Student: The target is a betaproteobacterial toxin-antitoxin system antitoxin component of the TIGR02293 family: MTVTIQRAKRPSTRKTAAAVVAQAARPAIGRTPRTIGDFVQIYEAGPMERIELIKSGISADGLVDLATSMHTTKDQLFKRLGLPRATVDRKARNKQNLSQEQSERVIGLMKLVGQVKTMVEQSGEPEGFDAAQWVGQWLEQANGALGGIPPAELMDTVQGQEVISGLLAKMQSGAYA

The starting design is a 75-residue minibinder: DPKKNAINFLYILFKMNFKERLKKMKGYSEEEKLKEMKKLEESFIKIAKEQGYSEEDIKEYAEKLKKYQEKKIKQ

This is the structural model for those sequences.
Amino acid sequence: MTVTIQRAKRPSTRKTAAAVVAQAARPAIGRTPRTIGDFVQIYEAGPMERIELIKSGISADGLVDLATSMHTTKDQLFKRLGLPRATVDRKARNKQNLSQEQSERVIGLMKLVGQVKTMVEQSGEPEGFDAAQWVGQWLEQANGALGGIPPAELMDTVQGQEVISGLLAKMQSGAYA
Amino acid sequence: DPKKNAINFLYILFKMNFKERLKKMKGYSEEEKLKEMKKLEESFIKIAKEQGYSEEDIKEYAEKLKKYQEKKIKQ
């Protein structure tokens, strides 16, 4: 990899494992993640890669696809992520990106879907498990581990999203509880 | 099908957990293995109730987990 690559084009590189991984992870820069594979990539990404995506921003029109994949409505998704409806609808019509702060919360949800998909893949997932749909439904169900509130109530802050990610990890490890 | 997704995630996680438990159970007596299998089944039921799954689904999937464990112990 050569240091001369990083500027206008990141084309020719001396190959190192880090440079190759960074190059493979970057083709989505400026493109809104939309597929389950994209969400797994977000979950598996290093922090710098996620920062780049957050700074690039999520296209507001990608939220409709995400809501569809999760079997929820865009209005419910906006509510749970704390996204102002009028602003997001306008940006979607104009093919504009969400703010960095708003994009970070959307990316956090995408990361959560990727986390669930990864957990199931590691177990040798049987055909037919839909991670996006599962997350969409699970977030809205009252949860005894949260004192009876639905996890969705915590999704409008990055800290709340971290709590929910930890809850999923605890469910996986809770087999010894 | 949303119903197929719901509790199936928890079941998948518990199958993975049992595979890890098998490593720790090397050298256990048959009685000790049965106790560990029952502990895992009881933990599955407890967590599934906490997550709010129906009694019907919990019963079905707890039985699936029990059978999975029995098969894996024999292998």
């Amino acid at each position: 990899m050569t240091v001369t690559i990083q500027r206008a084009k990141r084309p020719s590189t001396r190959k190192t494992a880090a440079a190759v991984v960074a190059q493979a992870a970057r083709p989505a820069i400026g493109r809104t993640p939309r597929t389950i594979g994209d969400f797994v990539q977000i979950y598996e990404a290093g922090p710098m890669e996620r920062i780049e995506l957050i700074k690039s921003g999520i296209s507001a029109d990608g939220l409709v696809d995400l809501a569809t994949s999760m079997h929820t409505t865009k209005d419910q998704l906006f509510k749970r992520l704390g996204l102002p409806r009028a602003t997001v609808d306008r940006k979607a019509r104009n093919k504009q990106n969400l703010s960095q702060e708003q994009s970070e919360r959307v990316i956090g949800l995408m990361k959560l879907v990727g986390q669930v998909k990864t957990m199931v893949e590691q177990s040798g997932e049987p055909e037919g498990f839909d991670a996006a749909q599962w997350v969409g439904q699970w977030l809205e169900q009252a949860n005894g581990a949260l004192g009876g509130i639905p996890p969705a109530e915590l999704m409008d802050t990055v800290q709340g999203q971290e709590v929910i990610s930890g809850l999923l990890a605890k469910m996986q490890s809770g087999a010894y509880a | 099908d949303p119903k197929k997704n719901a509790i199936n995630f928890l079941y998948i996680l518990f199958k993975m957990n049992f595979k890890e438990r098998l490593k720790k159970m090397k050298g256990y007596s048959e009685e000790e293995k049965l106790k560990e299998m029952k502990k895992l089944e009881e933990s599955f039921i407890k967590i599934a109730k906490e997550q709010g799954y129906s009694e019907e689904d919990i019963k079905e999937y707890a039985e699936k987990l029990k059978k999975y464990q029995e098969k894996k112990i024999k292998q």

Where do they meet?

Tutor: Every structure and binding outcome here is computed, not measured. On the binder's first helix, F9 and L13 cover a hydrophobic patch that includes target V116, M119, V120, F129, W134 and M171. Its second helix reaches target W138, G174 and the loop from N143 to A145. Each variant is compared with the parent sequence, the best design so far.

Student: Would N to Y at position 5, with F to H at position 14, make it bind any differently?

Tutor: Yes, more weakly, by prediction. Binder Y5 touches target Q133, W134 and Q137, but gives up N5's contact with F129 and hydrogen bond to the D130 backbone. Binder H14 only grazes target A175, where F14 rests. Either loss could matter.

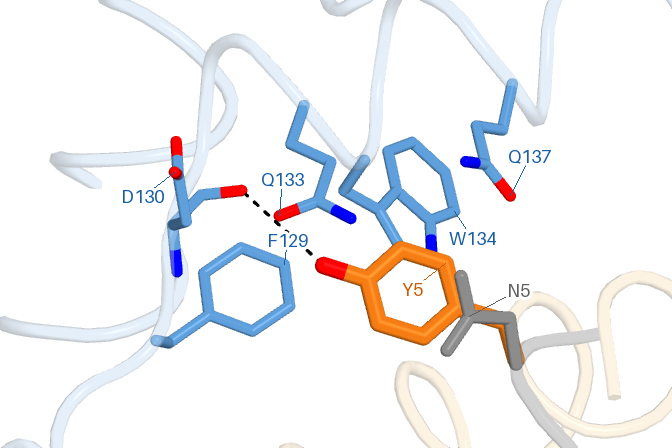
N to Y at position 5 near target F129, D130 and W134, with the old side chain gray, the new orange and target residues blue. Throughout, dashed lines are the polar contacts of just the one model drawn; the discussion ignores those that don't recur across predictions.

Student: Characterise the outcome of E to Y at position 50 with Q to M at position 51.

Tutor: Greatly impaired predicted binding. In the parent sequence, E50 lies against target G144 and A145, and binder Q51 hydrogen-bonds to target W138 and N143. Methionine cannot replace those bonds, which may contribute, but the variant cannot be placed reliably, so its contacts are unknown.

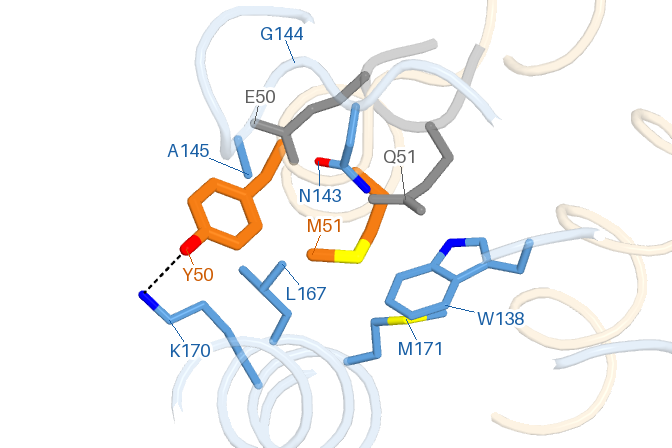
E to Y at position 50 and Q to M at position 51, near target W138, N143, G144 and A145.

Student: With K to A at position 19 and Q to D at position 51, does it bind less or more avidly?

Tutor: Less avidly, as modelled. Binder A19 loses only a faint contact with target S123. The shorter, charged D51 loses the hydrogen bonds to target W138 and N143 and the packing against M171. That looks the likelier cause, though the changes come together.

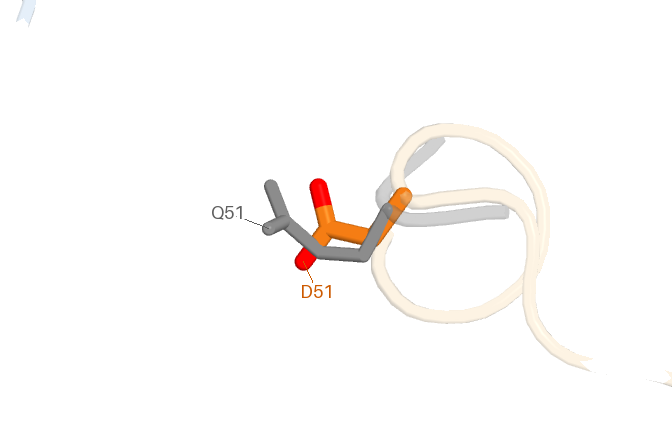
Q to D at position 51, with the old binder overlaid on the new pose.

Student: Should A to L at position 6 bind worse than the parent sequence?

Tutor: No, it is predicted to bind better. Binder L6 keeps alanine's backbone hydrogen bond to target W134 and adds packing against W134, Q137, W138 and Q141. Binder N5 also gains a hydrogen bond to target Q137. Leucine seems to cover a helix surface that alanine is too small to reach. This variant becomes the parent sequence.

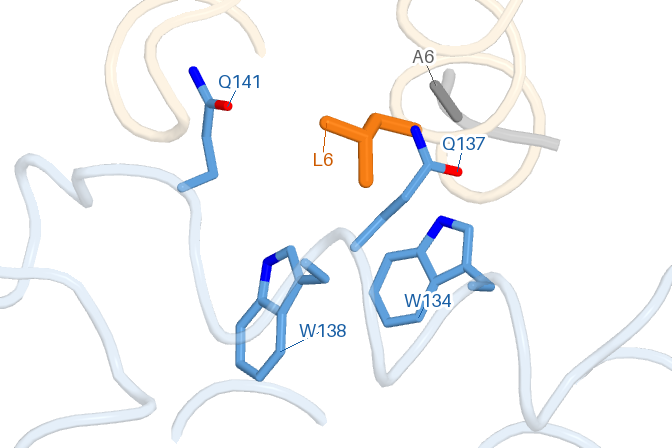
A to L at position 6, beside target W134, Q137, W138 and Q141.

Student: Would I to L at position 12 alter binding?

Tutor: No, predicted binding is essentially the same. Either side chain only skims the target around S123 and E125, so reshaping it probably matters little. I12 stays.

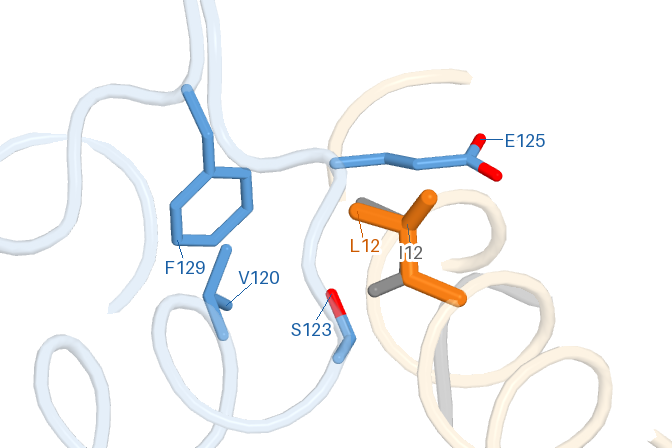
I to L at position 12, near target V120, S123, E125 and F129.

Student: How would you characterise F to E at position 9?

Tutor: Severely impaired binding is predicted. Binder F9 nestles among target V116, M119, V120, F129, W134 and M171, whereas the variant has no dependable bound arrangement. Glutamate presumably both removes the ring's packing and puts a charge where it is costly to bury.

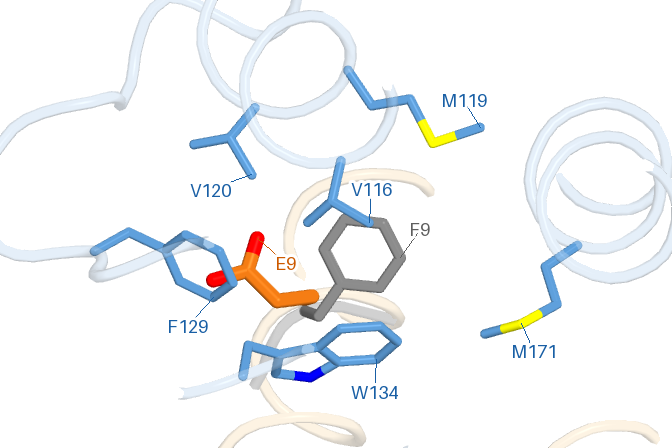
F to E at position 9, overlaid on the earlier pose among target V116, M119, V120, F129, W134 and M171.

Student: Does L to F at position 6 bind less or more avidly?

Tutor: Less avidly, in the prediction. Binder F6 touches the same target residues as leucine, but its backbone hydrogen bond to W134 disappears, as do the bonds from binder N5 to target Q137 and binder Q51 to target W138. The bulkier ring may push these partners out of alignment. L6 stays.

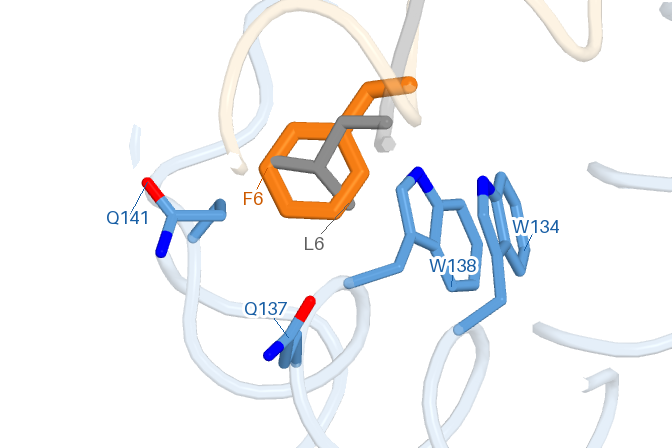
L to F at position 6, beside target W134, Q137, W138 and Q141.

Student: Should L to A at position 6, with M to Y at position 16, bind worse?

Tutor: Yes, it is expected to bind far worse. Binder A6 scarcely reaches the surface leucine covers. Binder Y16 touches target S123 and G124, where M16 meets Q122, S123 and Y176. Binder K15 also loses its salt bridge to target E125, and binder Q51 its bond to target W138. Removing leucine probably hurts, given its earlier benefit alone, but tyrosine's share is unclear.

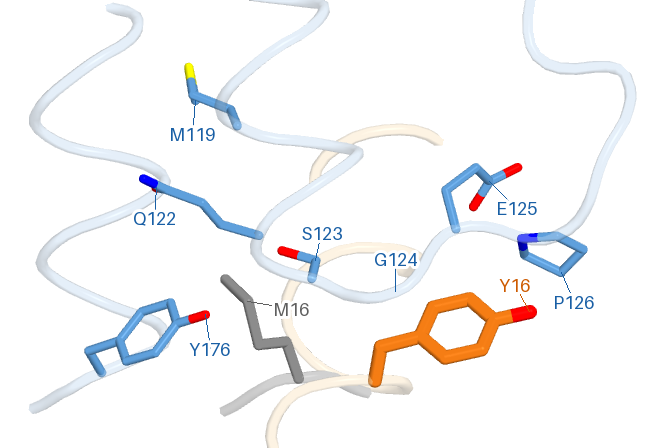
M to Y at position 16, near target Q122, S123, G124 and Y176.

Student: Would Y to L at position 11, with N to A at position 17, make any difference?

Tutor: Yes, computed binding is weaker. Neither residue at binder position 11 holds a lasting contact with the target. Binder N17 lies against target A175 and Y176 and hydrogen-bonds to the A175 backbone, all of which alanine loses. That may explain the result, though position 11 could affect the binder's own fold.

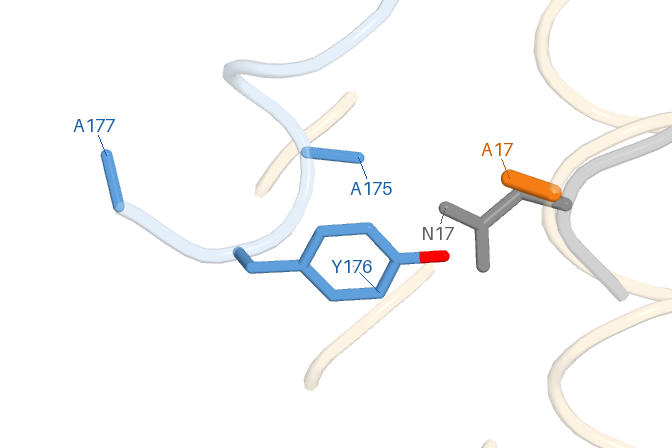
N to A at position 17, near target A175, Y176 and A177.

Student: Characterise K to G at position 3 with M to D at position 16.

Tutor: Improved predicted binding, and both changes carry forward. Binder G3 brushes target Q137, whereas K3 has no persistent contact. Binder D16 keeps methionine's contact with target S123 but loses Q122 and Y176. These contacts do not explain the gain.

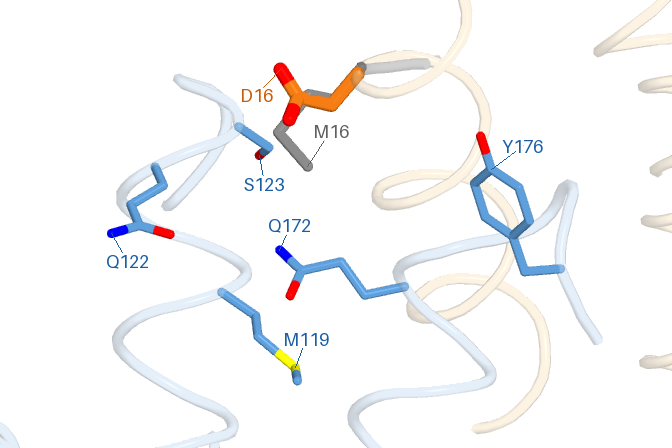
M to D at position 16, near target Q122, S123 and Y176.

Student: Is binding less or more avid with F to W at position 9 and L to K at position 13?

Tutor: Much less avid, by prediction. In the parent sequence, F9 and L13 share the hydrophobic patch around target M119 and M171, but the variant finds no trustworthy placement. Tryptophan may be too large, and lysine's charge may be unwelcome there. Their effects cannot be separated.

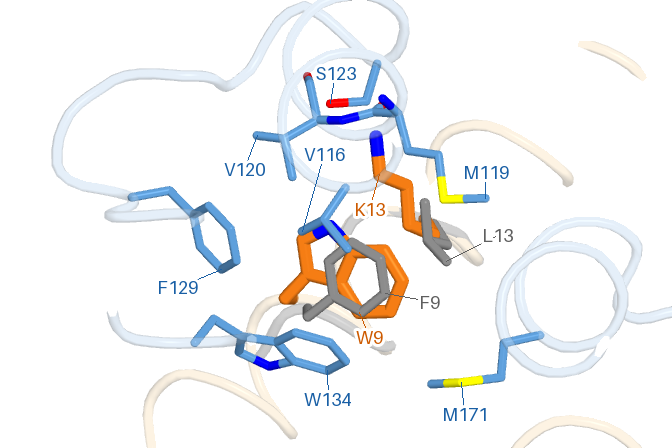
F to W at position 9 and L to K at position 13, overlaid on the earlier pose near target M119, F129, W134 and M171.

Student: Should P to V at position 2, with N to G at position 17, bind worse than the parent sequence?

Tutor: No, better binding is expected, and both changes are kept. Binder V2 packs against target Q137, replacing proline's backbone hydrogen bond. Binder N17 makes only glancing contacts in this parent sequence, as does G17 afterwards. However, binder D16 and E20 now lie against target Y176, with D16 hydrogen-bonding to it. Glycine may make room for this, though neither change is tested alone. Meanwhile, binder L13 loses target M171, and binder K19 its bond to target S123.

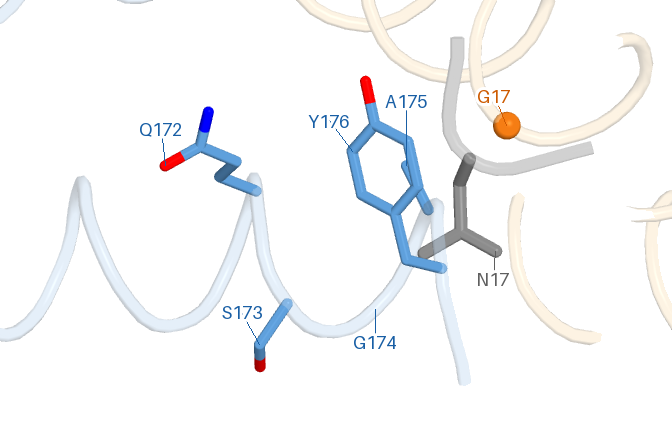
N to G at position 17, near target Q172, S173, G174, A175 and Y176.

Student: Would G to A at position 52 leave it binding any differently?

Tutor: No, essentially no differently, as modelled. This binder loop residue grazes target G144, and alanine adds only a light touch on A142, apparently too little to matter. G52 stays.

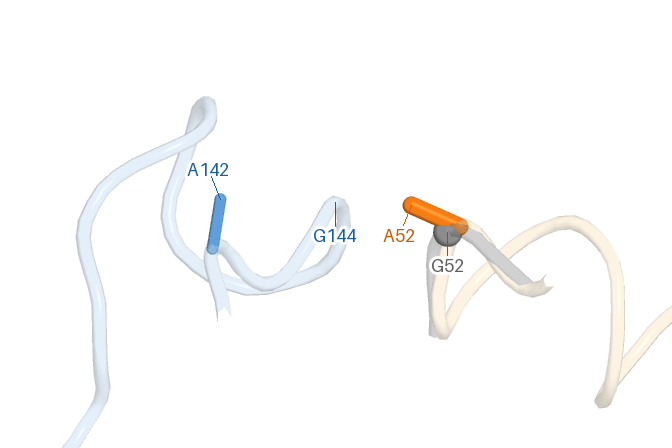
G to A at position 52, near target A142 and G144.

Student: What is the outcome of L to E at position 13 with I to S at position 47?

Tutor: Sharply impaired predicted binding. In the parent sequence, L13 rests on target M119 and Q172, and I47 on target M171 and G174. The variant's contacts cannot be assigned with confidence. Both changes replace hydrophobic packing with polar groups, so either or both could be responsible.

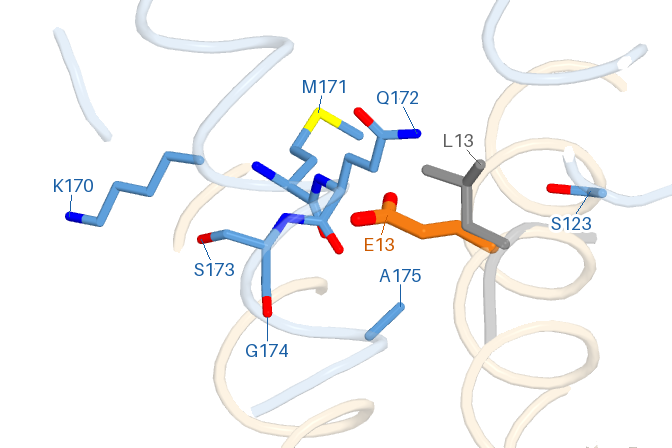
L to E at position 13, overlaid on the earlier pose near target S123, M171 and Q172.

Student: Does F to R at position 9 bind less or more avidly?

Tutor: Far less avidly, the prediction says. No convincing complex emerges to replace the one with binder F9 among target V116, F129, W134 and their neighbours. Since either charge fares badly here, the patch probably needs a nonpolar partner.

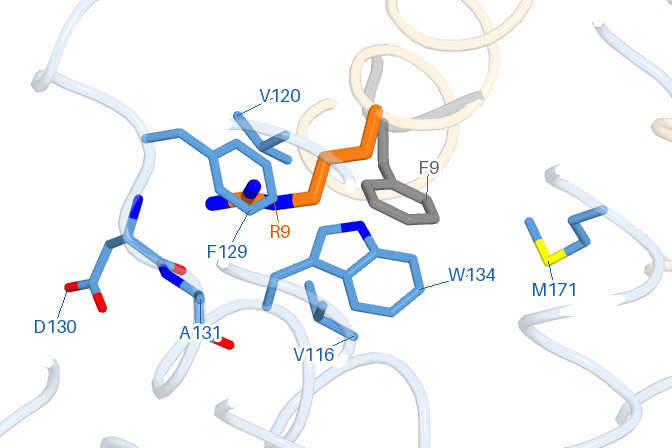
F to R at position 9, overlaid on the earlier pose near target V116, V120, F129, W134 and M171.

Student: Which design comes out best?

Tutor: The one combining P to V at position 2, K to G at position 3, A to L at position 6, M to D at position 16 and N to G at position 17. It has a confidently modelled interface and is predicted to bind far better than the start: DVGKNLINFLYILFKDGFKERLKKMKGYSEEEKLKEMKKLEESFIKIAKEQGYSEEDIKEYAEKLKKYQEKKIKQ

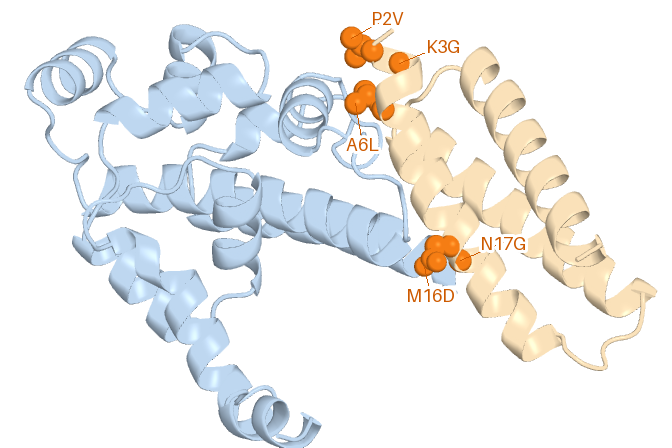
The final complex, with the target pale blue, the binder pale orange and side chains that differ from the start as orange spheres.

Student: What does this target want from a binder?

Tutor: The predictions favor a hydrophobic centre, with binder F9 in the patch between target V116, F129, W134 and M171, supported by binder L13 and I47. At binder position 6, leucine suits the surface by target W134 and W138 better than smaller alanine or bulkier phenylalanine.

Around that centre, they favor polar partners: binder Q51 bonding to target W138 and N143, N5 to target Q137, and D16 to target Y176. The evidence for these, as for binder V2, G3 and G17, comes from paired changes. The predictions argue against charge at position 9 and, less directly, against charge at 13, a small polar residue at 47, and giving up glutamine's hydrogen bonds at 51.